Recognition of Killer protein by a nanobody

The surface that this nanobody covers on bacterial Killer protein is mostly helical, with exposed hydrophobic side chains lying among polar and charged ones. All structures here, and the direction of every change in binding, come from computation and have not been checked by experiment.

Target sequence: MIKSFKHKGLRKFFETGSVSGIQPGHKQKLRIRLIALDTATCIEDMNTPGWRLHSLKGDRQGLWAIDVNRNWRIVFEFKDGNAYIVDYEDYH

Starting nanobody, numbered sequentially rather than by an antibody scheme: QLQLVETGGGLVKPGGSLRLSCVVSGFSVSSYIMAWVRQAPGKELEWVSSIKASIGRTYYEDSVKGRFTISTDNAKNTLYLQMSSLKPEDTAVYYCARFDLKSDDGDFDHWGQGTQVTVSS

Predicted complex (target, then binder):
């Protein structure tokens, strides 16, 4: 279950459907990825092949990432069936 | 063979109600995230509602929240969308879709043929 967001625009999108704080063209991809994250009971539930689930390293150790597209990803902490500090970022 | 078949569409007046059904074969509706997605004439596909029946979680697009109810009947392997307080902007073809988290592209992998809903005076 998603317990917290770092990205305010992503939180508003998940809670209200407003696209004002996200890339509007990502709306469908973000919806299904967030629903999958909110329904996940273990990290393996996020292991959809095209999403390229991986753990981050260095200063971001303890975080996971999945792709939205070639340039954007969702980043989150996952512990005991819950997702925390869910973020949405451009990463090249 | 996987099959999703939508029924229950039709013509209804504003403020009216319809119940859409999606009869599924080849997999269990309770094993997947199931969704209703609609397409109005000349518009892009719009996600409407999703359910993960195994954990009892439901999700709604903000514009339909409080008016539409998604549910399943696991014994009949059927997904439903109860629509009430219908508006002209709800006019669309409604598709039943399955999301498989183990699929290759991380998107809906199977779709029904759609059922037309028309809300008009």
């Amino acid at each position: 279950m998603i317990k917290s967001f770092k990205h305010k625009g992503l939180r508003k999108f998940f809670e209200t459907g407003s696209v004002s704080g996200i890339q509007p063209g990502h709306k469908q991809k973000l919806r299904i990825r967030l629903i999958a994250l909110d329904t996940a009971t273990c990290i393996e539930d996020m292991n959809t092949p095209g999403w390229r689930l991986h753990s981050l390293k260095g200063d971001r150790q303890g975080l996971w990432a999945i792709d939205v597209n070639r340039n954007w990803r969702i980043v989150f902490e996952f512990k005991d069936g819950n997702a925390y500090i869910v973020d949405y970022e451009d990463y090249h | 063979q996987l099959q999703l078949v939508e029924t229950g569409g039709g013509l209804v007046k504003p403020g009216g109600s319809l119940r859409l059904s999606c009869v599924v074969s080849g997999f269990s509706v309770s094993s997947y995230i199931m969704a209703w997605v609609r397409q109005a004439p000349g518009k892009e596909l719009e996600w409407v509602s999703s359910i993960k029946a195994s954990i009892g979680r439901t999700y709604y697009e903000d514009s339909v929240k409080g008016r539409f109810t998604i549910s399943t009947d696991n014994a009949k392997n059927t997904l439903y969308l109860q629509m009430s307080s219908l508006k002209p902007e709800d006019t669309a073809v409604y598709y039943c879709a399955r999301f498989d988290l183990k699929s290759d592209d991380g998107d809906f992998d199977h779709w029904g043929q759609g059922t037309q809903v028309t809300v008009s005076s």

In the starting design, the first baseline, the binder's Ile33, Trp47 and Tyr59 gather around the target's Ile35. The second binding loop, CDR2, meets the target's Asp38 and Thr39, while CDR3 covers its Ile32, Ala36 and Trp51.

The first candidate changes the binder's aspartate 105 to glycine, in CDR3, where the aspartate grazes the target's Gly50 and Trp51. Once this edit is made, the predicted interaction is severely undermined. The glycine backbone hydrogen-bonds to the target's Pro49 and Trp51, but elsewhere the binder loses its bond to Gly50 and some packing on Ile35. Glycine may leave the loop too flexible.

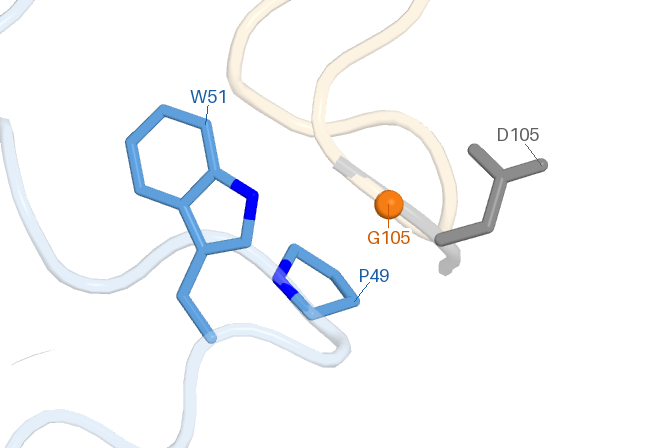
Aspartate 105 to glycine, with the old residue gray, the new one orange, and the target's Pro49 and Trp51 blue. Dashes in these pictures mark polar contacts in a single prediction; some don't hold up in repeat predictions, and the text doesn't count them.

Next door, aspartate 104 to proline replaces a residue whose backbone hydrogen-bonds to that of the target's Gly50. Predicted affinity turns out essentially unchanged, and the edit is set aside. Proline keeps the bond, which suggests that the acidic side chain contributes little.

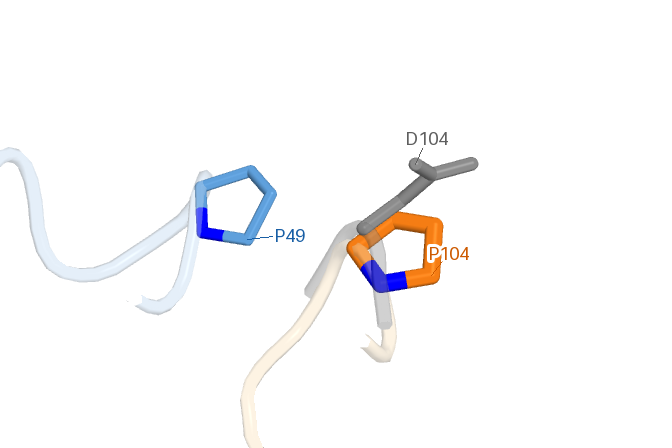
Aspartate 104 to proline, beside the target's Pro49.

Lysine 52 to arginine is paired with aspartate 107 to threonine. The CDR2 lysine rests on the target's Thr39, while the CDR3 aspartate has no stable partner on the target. Against the baseline, computed binding is far worse. Arginine adds a hydrogen bond to Thr39 and threonine brushes the target's Ile32, but the binder's Leu101 stops packing against Trp51 of the target. That loss may outweigh the new bond, though neither edit can be singled out.

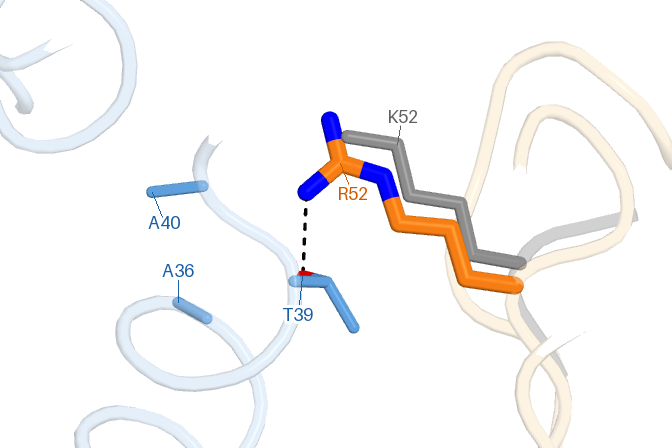
Lysine 52 to arginine, with the target's Ala36, Thr39 and Ala40.

Another candidate combines serine 103 to leucine with aspartate 105 to asparagine, both in light contact with the target's stretch from Thr48 to Trp51. With these in place, the target is predicted to be engaged far less well than by the baseline. Both new residues remain peripheral, and the backbone bond to the target's Gly50 disappears, perhaps because the loop shifts.

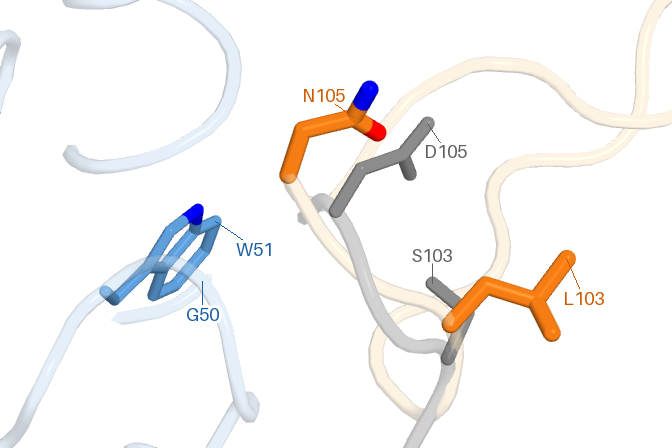
Serine 103 to leucine and aspartate 105 to asparagine, with the target's Gly50 and Trp51.

Serine 103 to leucine is then made alone, at the fringe of the target's Thr48 and Pro49. The prediction classes it as affinity-reducing. Leucine finds no extra packing, a backbone bond to the target's Pro49 replaces the one to Gly50, and the binder's Phe99 leaves the target's Trp51. The penalty is smaller than for the pair, implying that asparagine 105 does harm of its own.

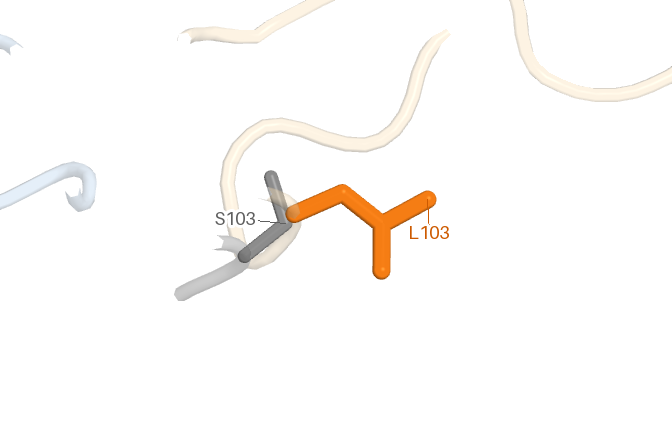
Serine 103 to leucine, with no target residue near enough to draw.

Serine 50 to proline comes with leucine 101 to alanine. The CDR2 serine skims the target's Ile35, while the CDR3 leucine nestles against its Ala36 and Trp51 and makes a backbone hydrogen bond to its Thr48. The modelled complex is likely far looser than the baseline's. No reliable binding arrangement emerges, so contacts cannot explain this. Alanine may leave a hydrophobic gap, or proline may distort the backbone.

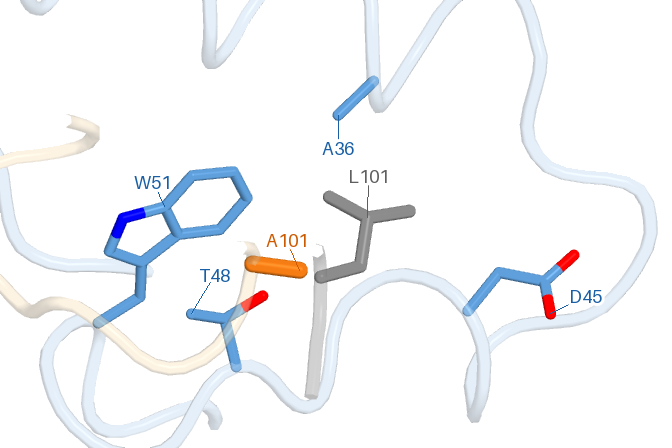
Leucine 101 to alanine, laid onto the earlier design's pose, with the target's Ala36, Asp45, Thr48 and Trp51.

Phenylalanine 99 to leucine replaces a CDR3 ring lying against the target's Ile32 and Trp51. Once this edit is made, the predicted interaction is strengthened, and the candidate becomes the baseline. Leucine keeps only the Ile32 contact, and the binder's Asp105 gains a backbone bond to the target's Pro49 as the bond to Gly50 lapses. The same exchange accompanies leucine 103, so it is unlikely to explain the gain alone; the smaller side chain may simply fit more comfortably.

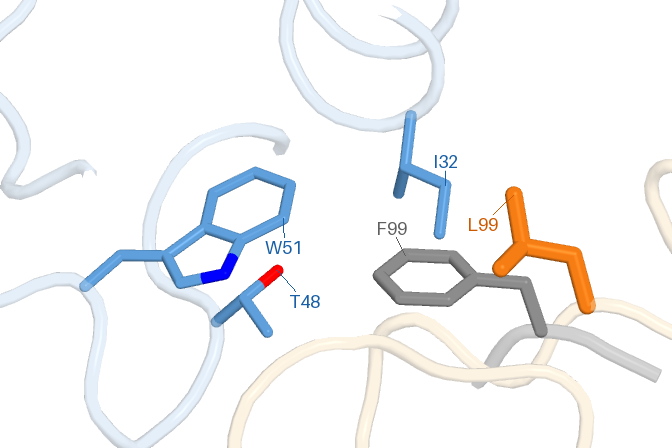
Phenylalanine 99 to leucine, with the target's Ile32, Thr48 and Trp51.

On this baseline, serine 103 to tryptophan revisits the position bordering the target's Thr48 and Pro49. Computed affinity turns out lower. The large ring makes only the same glancing contacts, which leave the result unexplained. As with leucine here, hydrophobic bulk seems to find nowhere to bury itself.

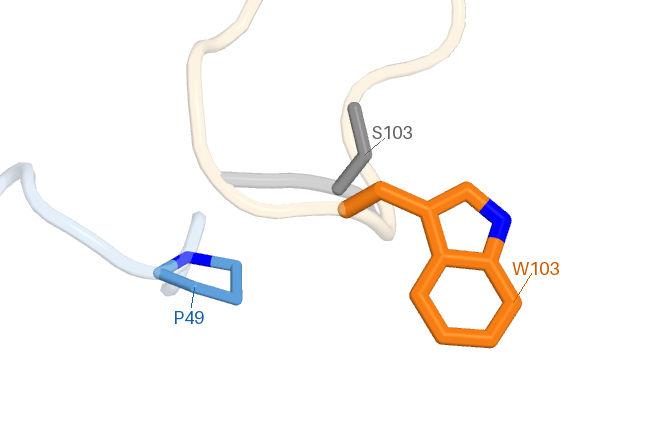
Serine 103 to tryptophan, beside the target's Pro49.

Leucine 101 to asparagine and serine 103 to asparagine alter both the residue seated on the target's Ala36 and Trp51 and its peripheral neighbour. Compared with the baseline, predicted binding is far worse. Asn101 loses that seat, and the binder's Asp105 gives up the links it has in this baseline: a salt bridge to the target's Arg33 and hydrogen bonds to its Pro49 and Trp51. An amide probably suits the nonpolar patch poorly, although the two edits are not separated.

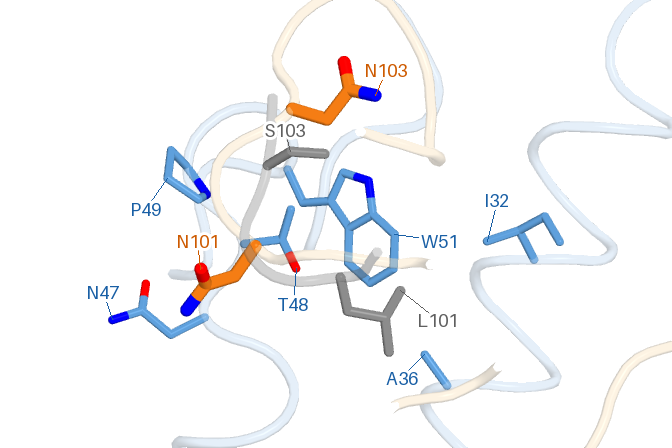
Leucine 101 and serine 103 to asparagine, with target residues including Ala36, Thr48 and Trp51.

Leucine 101 to aspartate, again over the target's Ala36 and Trp51, is joined by phenylalanine 108 to leucine, where the CDR3 ring just reaches the target's Ile32. With both in place, modelled engagement is far poorer than the baseline's. The binder has no dependable placement from which to read contacts. Burying a charge at 101 is a plausible cost, and losing the ring may add to it.

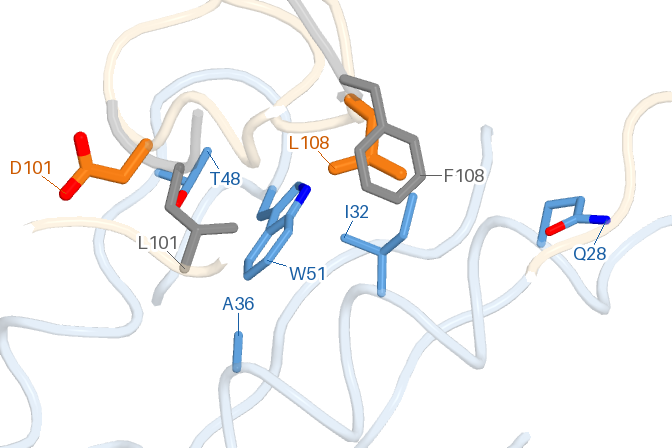
Leucine 101 to aspartate and phenylalanine 108 to leucine, with target residues including Ile32, Ala36 and Trp51.

Glycine 106 to threonine adds a side chain where CDR3 passes lightly over the target's Ile32, Thr48, Pro49 and Trp51. This candidate is predicted to be strongly affinity-reducing. Threonine makes no lasting contact, and the neighbouring Asp105 loses all three of its polar links to the target. The loop may need glycine's small size or backbone freedom to lie close.

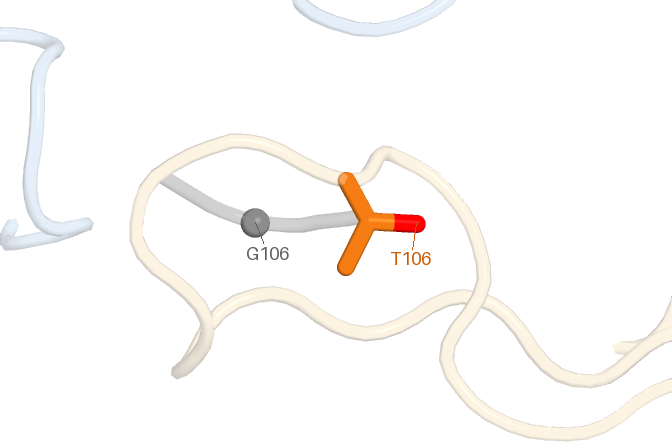
Glycine 106 to threonine, with the old binder laid onto the new pose and no target residue near enough to draw.

In CDR2, arginine 57 to valine replaces a residue that leans on the target's Met1 and forms a salt bridge with its Asp38. The modelled complex is likely about as tight as the baseline's, and arginine stays. Valine loses both contacts, while polar contacts in CDR3 rearrange. The salt bridge may be worth little once competition from water is counted.

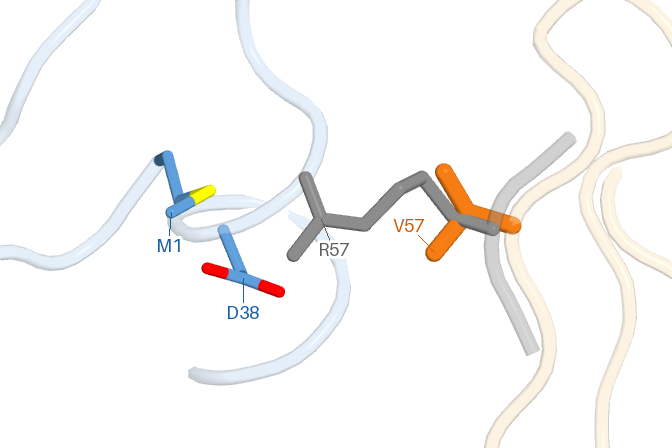
Arginine 57 to valine, with the target's Met1 and Asp38.

Aspartate 104 to lysine reverses the charge of a residue that now only brushes the target's Pro49. Once it is made, the predicted interaction is preserved, and the baseline stands. Lysine is equally peripheral, and the binder's Asp105 loses its salt bridge to the target's Arg33 at no apparent cost. Neither that bridge nor the charge at 104 seems decisive.

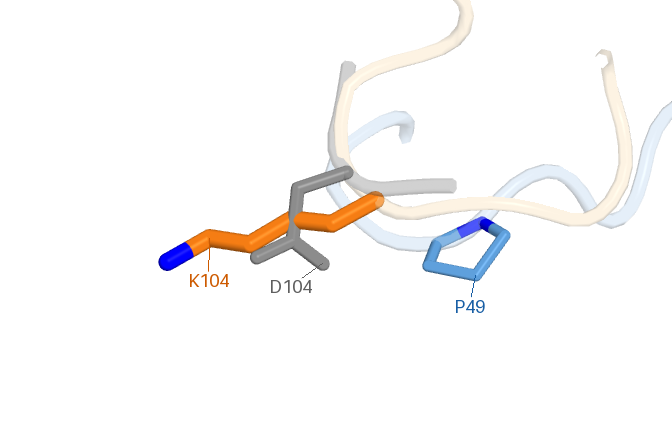
Aspartate 104 to lysine, beside the target's Pro49.

Lysine 52 to aspartate makes the opposite reversal, against the target's Thr39. Expected affinity turns out lower. Aspartate still rests on Thr39, and the CDR3 backbone bond moves from the target's Pro49 back to Gly50. These contacts offer no clear cause, though a negative charge may be unwelcome near the target's Asp38.

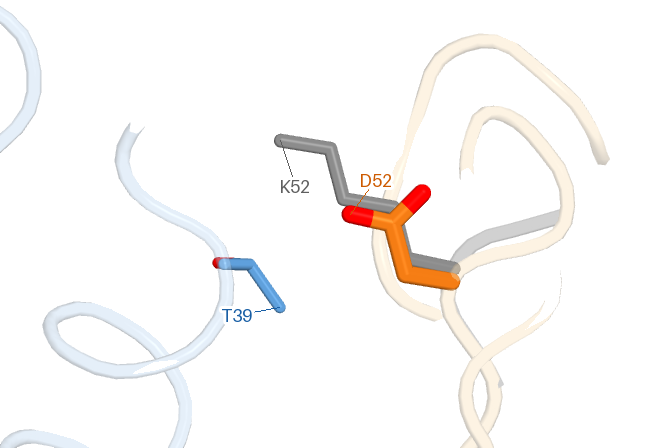
Lysine 52 to aspartate, against the target's Thr39.

Isoleucine 55 to leucine is combined with aspartate 104 to proline. The CDR2 isoleucine lies on the target's Thr39, and the aspartate grazes its Pro49. Against the baseline, computed binding is better, and both edits are carried forward. The contacts are unchanged and do not explain the gain. Leucine may fit Thr39 better, or proline may steady the loop; proline alone is neutral in the starting design, but neither edit is isolated on this baseline.

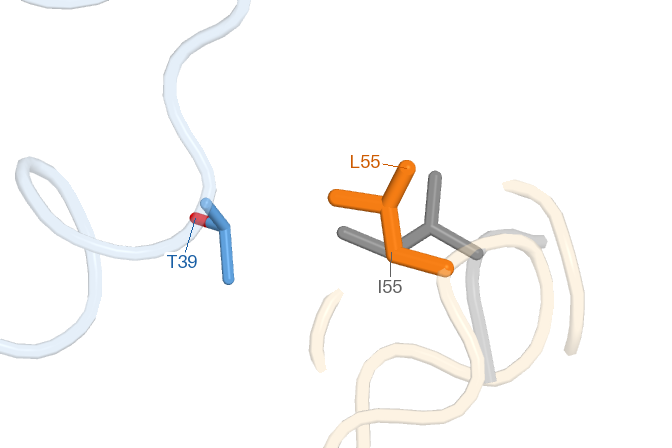
Isoleucine 55 to leucine, against the target's Thr39.

Phenylalanine 108 to arginine replaces the ring at the edge of the target's Ile32. With this edit in place, the target is predicted to be engaged far less well than by the baseline. Arginine finds no steady partner, and the binder's Leu101 and Asp105 both lose their hold on the target's Trp51. A flexible, charged chain probably fails to support this hydrophobic cluster.

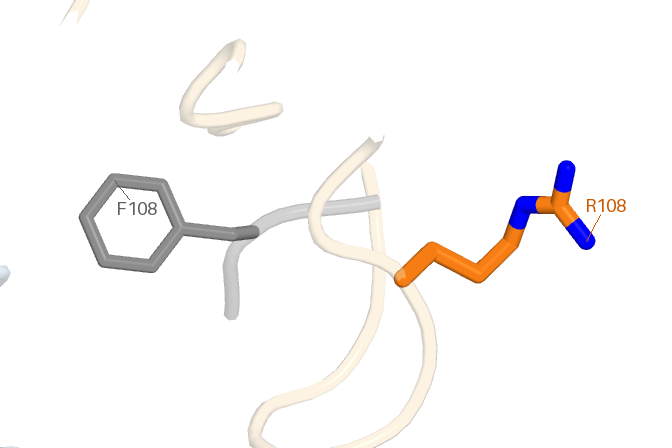
Phenylalanine 108 to arginine, with the old binder laid onto the new pose and no target residue near enough to draw.

Phenylalanine 108 to tyrosine alters the same ring, in faint contact with the target's Ile32. The prediction classes it as affinity-enhancing, and it is kept. Tyrosine now packs against Ile32. No new hydrogen bond to the target appears, so the benefit probably comes from a better-seated ring.

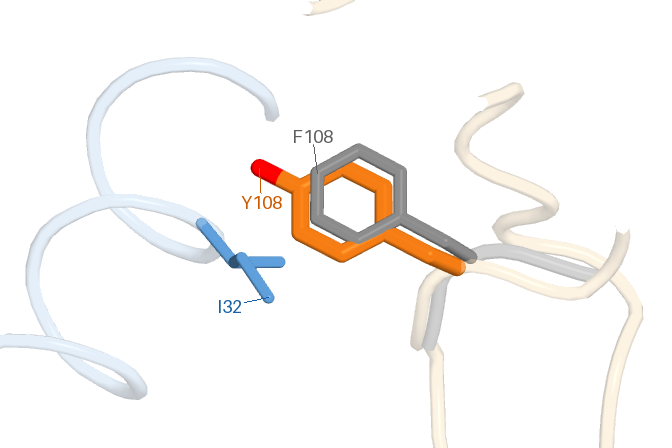
Phenylalanine 108 to tyrosine, against the target's Ile32.

This candidate is the best overall and is predicted to bind far better than the start. It carries isoleucine 55 to leucine, phenylalanine 99 to leucine, aspartate 104 to proline and phenylalanine 108 to tyrosine.

Final sequence: QLQLVETGGGLVKPGGSLRLSCVVSGFSVSSYIMAWVRQAPGKELEWVSSIKASLGRTYYEDSVKGRFTISTDNAKNTLYLQMSSLKPEDTAVYYCARLDLKSPDGDYDHWGQGTQVTVSS

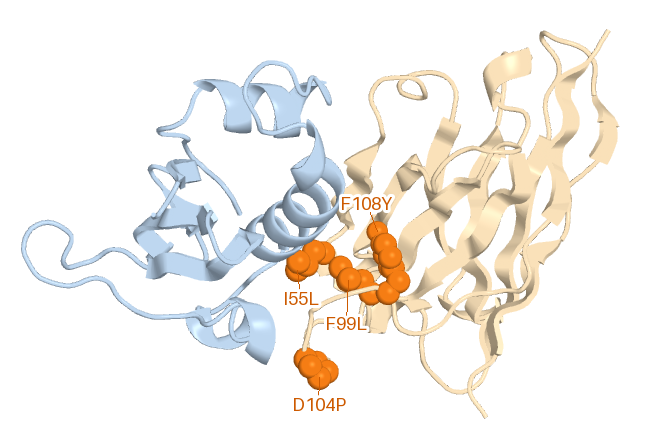
The final complex, with the target pale blue, the binder pale orange and the side chains that differ from the start as orange spheres.

The predictions favor a binder that covers the target's Ile32, Ala36 and Trp51 with well-fitted hydrophobic groups: leucines at 99 and 101 and a tyrosine ring at 108. In the loop between them, they favor keeping Ser103, Asp105 and Gly106, while position 104 accepts aspartate, lysine or proline. Lys52 and Leu55 cover the target's Thr39, and the salt bridge from position 57 appears dispensable. The binder's Ile33, Trp47 and Tyr59 still surround the target's Ile35, although no edit tests them. The predictions argue against bulk at 103, threonine at 106, an acid at 52 and arginine at 108, and, on the evidence of paired edits only, against a small or polar residue at 101.